Sequence variants of a minibinder against a thioesterase-like protein

The target is a fluoroacetyl-CoA-specific thioesterase-like domain-containing protein from Hyphomicrobiales.

Target sequence: MKDVPIGAKGSYAMLVGPQHLASQFKDAILPPVFATPMMVLAMENAALNAIREYLEPGESAVGTKVEVSHLAATPAGQWVRAEAEVVGSEGRHLAFRVAAFDETETIGTGTHERVVVDLERTGRRLEAKRREAREAKEARGATVVEAPAGPSGRP

Starting minibinder, 67 residues: MKIKASASVELVYPDKGDPSTLYYKITAHAETEDGMKGTMILYVPPEEYSEEPKEKVKVMVKNMFLN

Structure prediction before any mutation:
């Protein structure tokens, strides 16, 4: 990991489509507005982009904290832009200020934390080789019964 | 990898004389079997709250370890 300067910035932009609306997460009678989880995704991507160039081969940075306010609704068809700035760097721990904007106003603000990890070391600790996180997407079961030791990298 | 997650919702009312200050605070925690912990805290206005936010936020906090 290279030294990450305080004030390093990143951004991420997305066009709000139907798949990003709160109607995917709420009752169908609710207005179709940009969902909070999608705003958080944009903010996390902005934070990763702020530090991407300081990661060395075999490194990544995983999120460990999100604390944000969703301040305004955004309809489909607008662009949303997230911005992140590094405000703290201590060892492998990185702290960010994050914000998001639609075409008219600030729609969210808050803080975010990430930890730089070694992918090989993390892989060995989390389970045997290459295995996708079991909760992420395992097969329906029967046809791909993971070895009983599936993620057996667990002590 | 196993990731356990939980979530809670709290009504936050900073200024009881002004209903527009009311927010739902959604707090989620996740922990990997290796003991790595993640936290997500969202402040959302009343019009954004629904019965489904807990489950979505649980998925989001788990995904922090994948992103």

Every structure here is a prediction, and every effect on binding is computed from the modelled interface rather than measured.

We begin with P45F, in a loop of the binder, and the calculation favors it. The starting design has no reliable placement on the target, whereas this one settles into a pose with F45 against the target's L71. Phenylalanine offers a broad nonpolar face to that leucine, and removing proline also frees the backbone, so either effect may help. This design becomes the reference, meaning the best so far, on which each new design is built and against which it is compared.

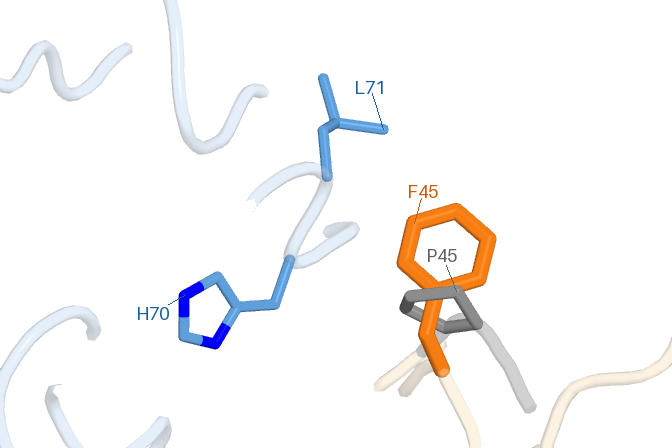
P45F beside target residues H70 and L71, with the old side chain in gray, the new one in orange and the target's residues in blue. These views use one predicted model apiece and draw its polar contacts as dashes; the text counts only contacts that most of the models share.

Next comes T39S, in the binder's third strand, which is strongly disfavored. In the reference, T39 makes backbone hydrogen bonds with the target's T64 and V66, pairing strand with strand. With serine, no convincing complex emerges. Serine has the same backbone groups, so the likely explanation is indirect: threonine's branched side chain is better at holding a strand extended.

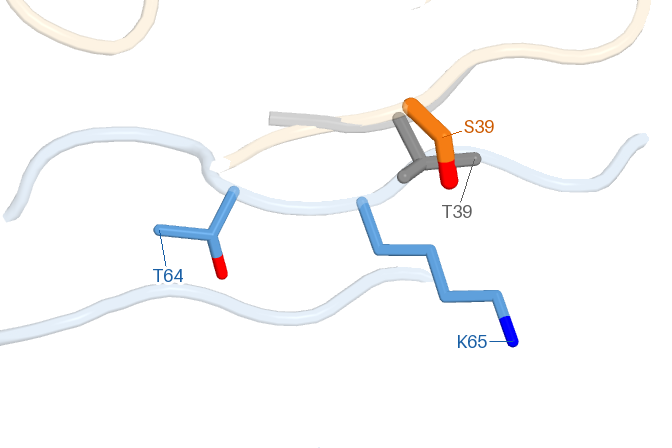
T39S, overlaid on the reference pose, with target residues T64 and K65.

Combining I41L in the third strand with L66M in the helix gives a design that the calculation heavily disfavors. The binder's I41 pairs its backbone with the target's V66 and V68 and rests against E67, while L66 only grazes the target's L126. The variant has no dependable pose. Losing another beta-branched strand residue is a plausible cause, but we cannot separate the two mutations.

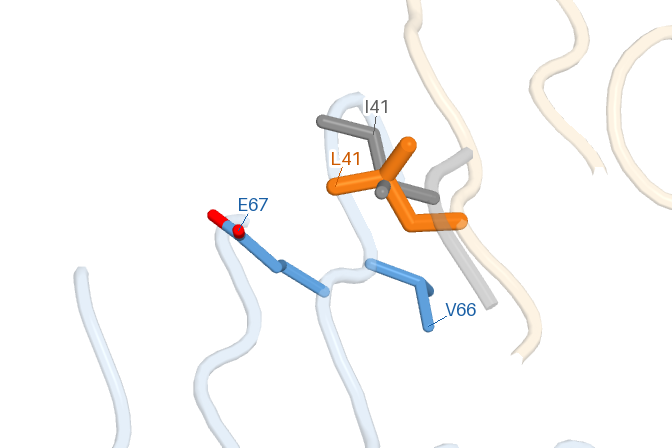
I41L, placed on the reference pose, with target residues V66 and E67.

F65V and L66W, neighbors at the end of the helix, are together disfavored by a wide margin. The original residues make only glancing contacts, F65 with the target's V62 and G63, and L66 with its L126. Those contacts hardly explain why the binder's placement becomes uncertain. Shrinking one side chain while enlarging the next may disturb how the helix sits.

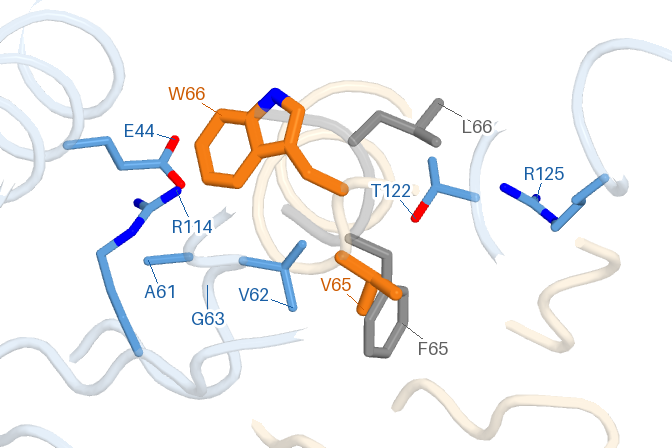
F65V and L66W on the reference pose, with target residues E44, A61, V62, G63, R114, T122 and R125.

Now take D34A, in a binder loop. The calculation strongly disfavors it. In the reference, D34 forms a salt bridge with the target's R121. Alanine has no charge to offer the arginine, and the prediction no longer settles on a pose, which suggests that this charge pair helps position the binder.

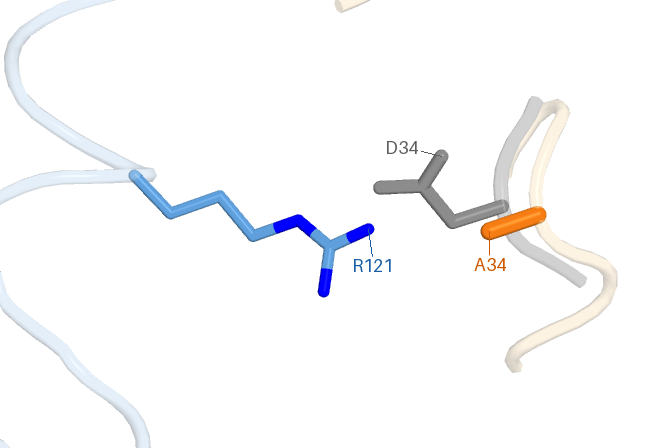
D34A, superimposed on the reference pose, with target residue R121.

With L42E in the third strand and N67I at the binder's C terminus, the design is sharply disfavored. L42 lies in light contact with the target's T36, V40, V66 and V68, and the backbone of N67 hydrogen-bonds to the target's R114. After the mutations there is no trustworthy pose. A charge among those valines would probably be costly, although N67I may share the responsibility.

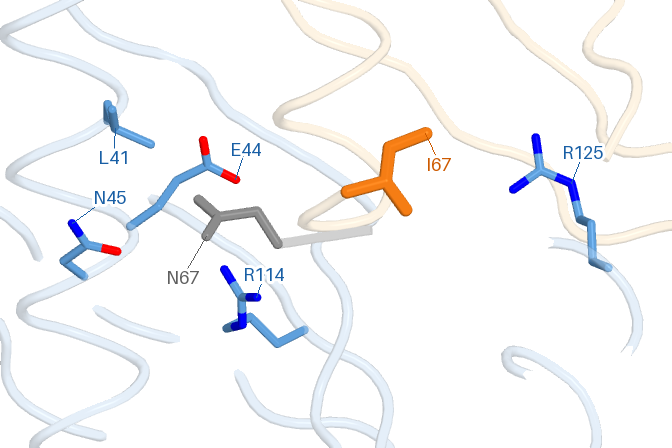
N67I on the reference pose, with target residues L41, E44, N45, R114 and R125.

M40R, also in the third strand, is strongly disfavored by the calculation. Methionine lies against the target's V66, and with arginine in its place the binder cannot be placed with confidence. Both side chains are long and flexible, so the difficulty is probably the charge that arginine brings to a nonpolar contact.

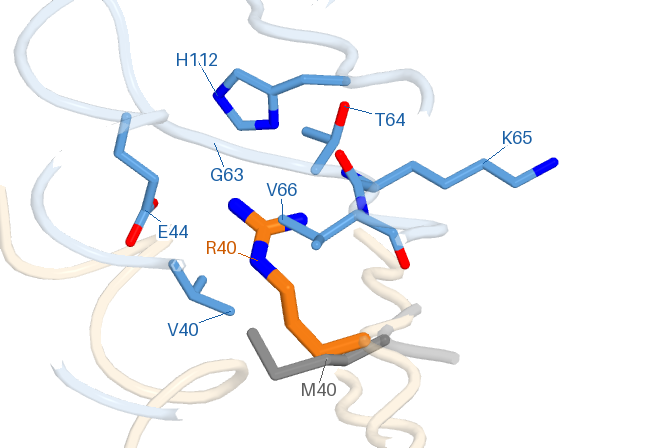
M40R, overlaid on the reference pose, with target residues V40, E44, G63, T64, K65, V66 and H112.

Pairing D34Q in the loop with I41Y in the third strand leaves the design heavily disfavored. Glutamine cannot keep the salt bridge to the target's R121, and tyrosine puts a bulky ring where isoleucine meets the target's E67. No reliable complex is predicted. Given D34A, losing the charge could be enough, so we learn little about tyrosine itself.

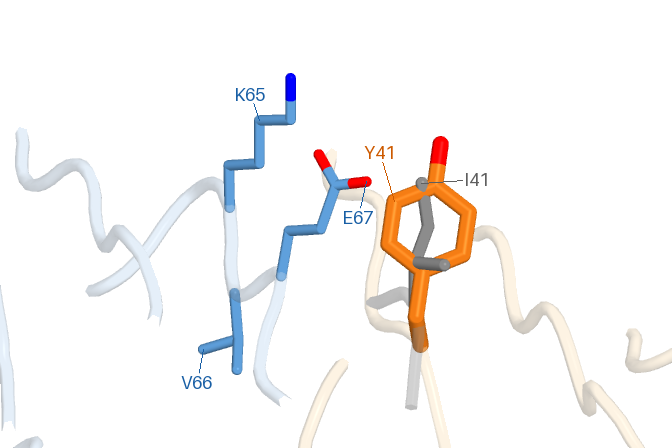
I41Y on the reference pose, with target residues K65, V66 and E67.

The next design carries I3W in the first strand and M60Y in the helix, and it is disfavored by a large margin. I3 has no consistent contact with the target, while M60 nestles against P37 and V40 on a target helix. The variant loses its defined pose. A rigid tyrosine may fit that patch less well than methionine, or tryptophan may upset the binder's own fold.

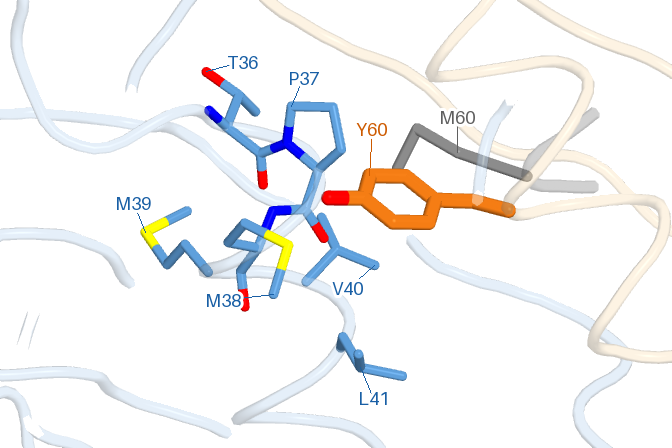
M60Y, placed on the reference pose, with target residues T36, P37, M38, M39, V40 and L41.

Back on the third strand we try Y43L, which the calculation strongly disfavors. Y43 does several jobs: its backbone pairs with the target's V68 and H70, it lies against E67 and S69, and it hydrogen-bonds to E67. With leucine the placement becomes unreliable. Being hydrophobic is apparently not enough here, where a flat ring with a polar tip can cover a fairly polar surface.

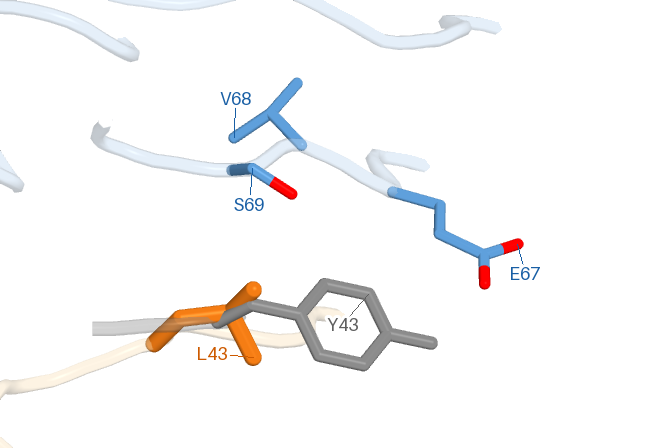
Y43L on the reference pose, with target residues E67, V68 and S69.

V59Y, in the helix, is neither favored nor disfavored to any clear degree. Neither valine nor tyrosine keeps a steady contact with the target, which probably explains why so large a change in size matters so little. The mutation is not carried forward.

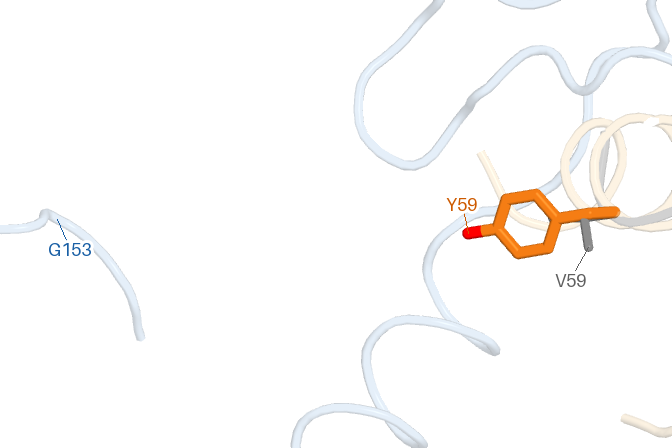
V59Y, shown with target residue G153.

Returning to the third strand with Y43A, we find it sharply disfavored. Alanine removes the ring that covers the target's E67 and S69, along with the hydroxyl, and no credible pose remains. Both leucine and alanine could in principle keep the backbone hydrogen bonds, so the two results point to the tyrosine side chain, through its packing or its support of the strand.

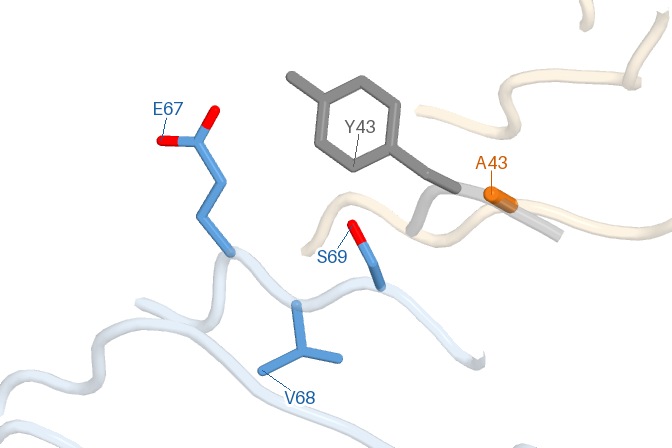
Y43A, superimposed on the reference pose, with target residues E67, V68 and S69.

Moving to the second strand, Y23R is favored by the calculation. Tyrosine here has no lasting contact with the target, but arginine hydrogen-bonds to the backbone of the target's H70 and L71. Its length and its hydrogen-bond donors seem well suited to the exposed carbonyls of a loop.

The pose also shifts. The binder's M36, V44 and F45 gain contacts with the target's V62, T36 and A72, respectively, while Y43 gives up both its hydrogen bond and its packing with the target's E67. That hydrogen bond is therefore unlikely to be the whole reason tyrosine matters at position 43. The reference now carries P45F and Y23R.

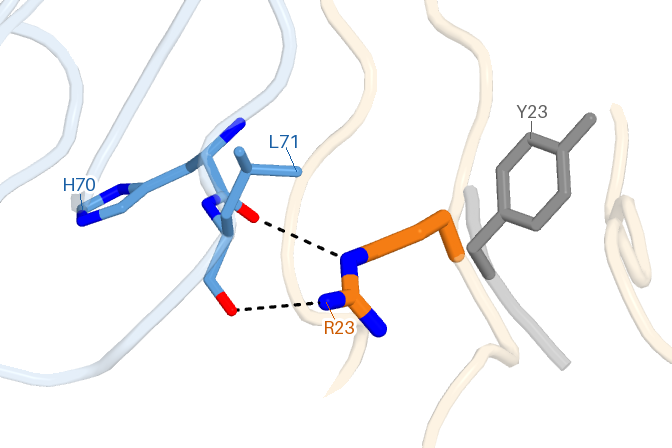
Y23R, shown with target residues H70 and L71.

On this background, G38H in the third strand is heavily disfavored. Glycine only brushes the target's T64. Histidine adds a hydrogen bond to the backbone of the target's G63, and the neighboring T39 picks up the target's K65. However, the binder's M40, E47 and M60 lose their respective contacts with the target's V66, L30 and V40. A side chain here seems to pry apart packing that is worth more than the new hydrogen bond.

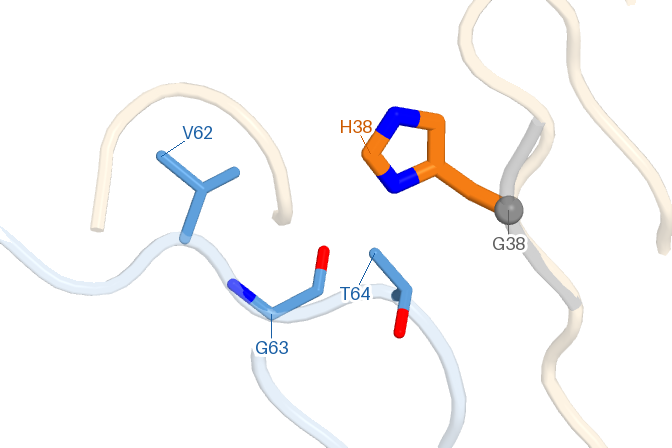
G38H, shown with target residues V62, G63 and T64.

Now two prolines change together, P14L in a loop and P53L in the helix, and the calculation strongly favors the result. Neither proline has a stable contact with the target. In their place, L14 meets the target's S69, and L53 meets its P37. Elsewhere, the binder's L42 closes onto the target's T36 and V40, and Y43 regains its hydrogen bond to the target's E67. In exchange, the binder's M36, E47 and M64 lose contact with the target's V62, L30 and V66, respectively.

Both leucines add nonpolar surface, and the one at position 53 may also steady the helix, but we cannot say how the credit divides. Both join P45F and Y23R in the new reference.

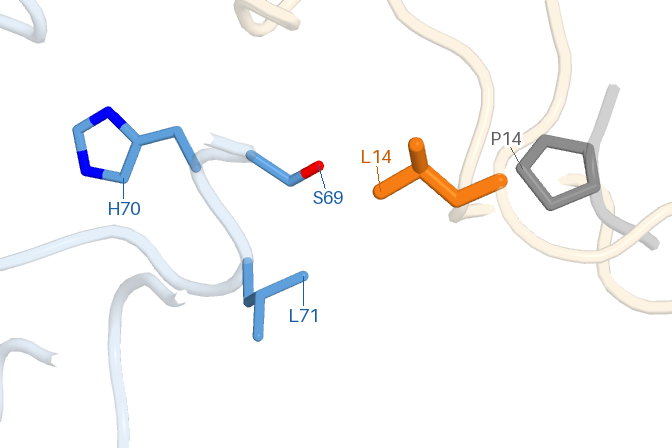
P14L, shown with target residues S69, H70 and L71.

L42Q, in the third strand, is disfavored. Glutamine still sits against the target's T36 and V40, as leucine does. The binder's E47 and M60 gain contacts with the target's L30 and L41, respectively, while M64 loses the target's K65. These exchanges do not clearly explain the result. More likely, a polar amide is costly to bury here, a reading that also fits the earlier design containing L42E.

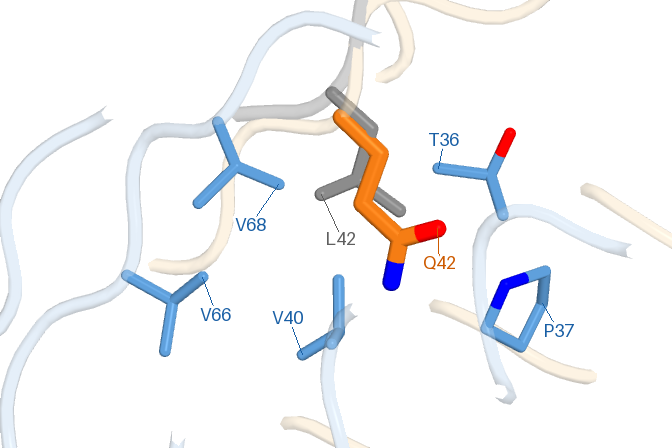
L42Q, shown with target residues T36, P37, V40, V66 and V68.

Putting F45I in the loop together with K56F in the helix gives a design that the calculation disfavors. F45 spans the target's H70, L71, A72 and A73, and isoleucine keeps all of these except L71. F56 retains lysine's contact with the target's P37 and adds its F25, while the binder's Y43 loses the hydrogen bond to E67. The smaller side chain at position 45 may cost more than the new ring contributes, though neither mutation is tested alone. The reference stays as it is.

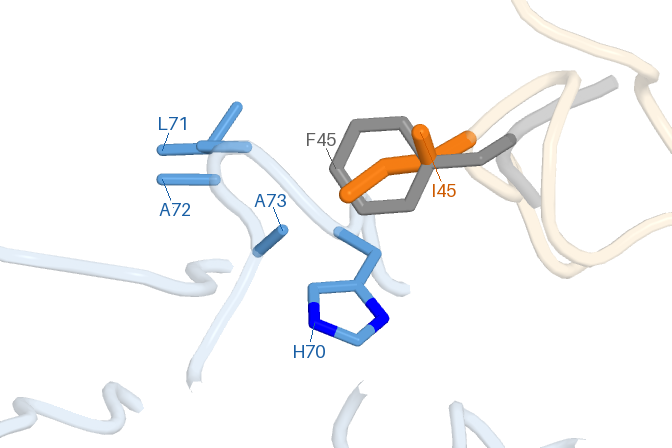
F45I, shown with target residues H70, L71, A72 and A73.

The best design overall therefore carries P14L, Y23R, P45F and P53L. The calculation strongly favors it over the start, and its interface is predicted with confidence.

Its sequence is: MKIKASASVELVYLDKGDPSTLRYKITAHAETEDGMKGTMILYVFPEEYSEELKEKVKVMVKNMFLN

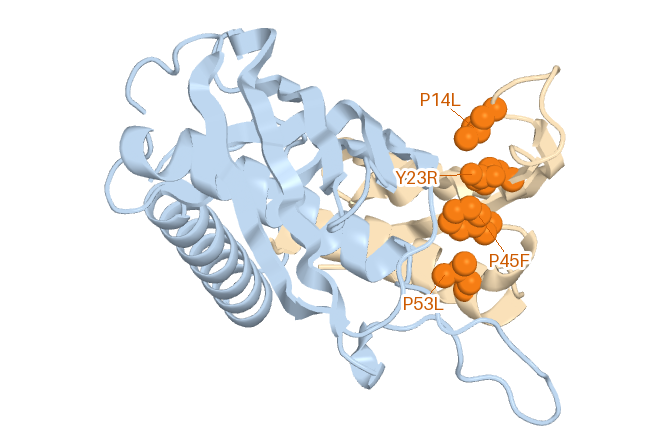
The whole final complex, with the target in pale blue, the binder in pale orange and the side chains that differ from the start as orange spheres.

So what does this target want from a binder? The predictions favor a strand that pairs with its own, with binder positions 39, 41 and 43 making backbone hydrogen bonds along the target's T64, V66, V68 and H70. Side chains matter even there. Threonine is preferred to serine at 39, and tyrosine to leucine or alanine at 43. Isoleucine is the safest choice at 41, although its replacements appear only alongside other mutations.

Beside that strand, the predictions favor nonpolar packing: the binder's M40 on the target's V66, and its L42, V44, L53 and M60 over the target's T36, P37 and V40. Around the target's S69 to A73, they favor phenylalanine at binder position 45 and an arginine at 23 that can reach the loop backbone, with leucine at 14 supported jointly with leucine at 53. At the other end of the interface, the binder's M64 and N67 make backbone hydrogen bonds to the target's G63 and R114.

The predictions argue against charge at binder position 40, a polar side chain at 42, bulk in place of G38 and removal of the acid at 34, even though its salt bridge is not among the final design's main contacts. An added hydrogen bond or aromatic contact is not enough by itself to improve predicted binding, and each has to be weighed against what the rest of the interface gives up.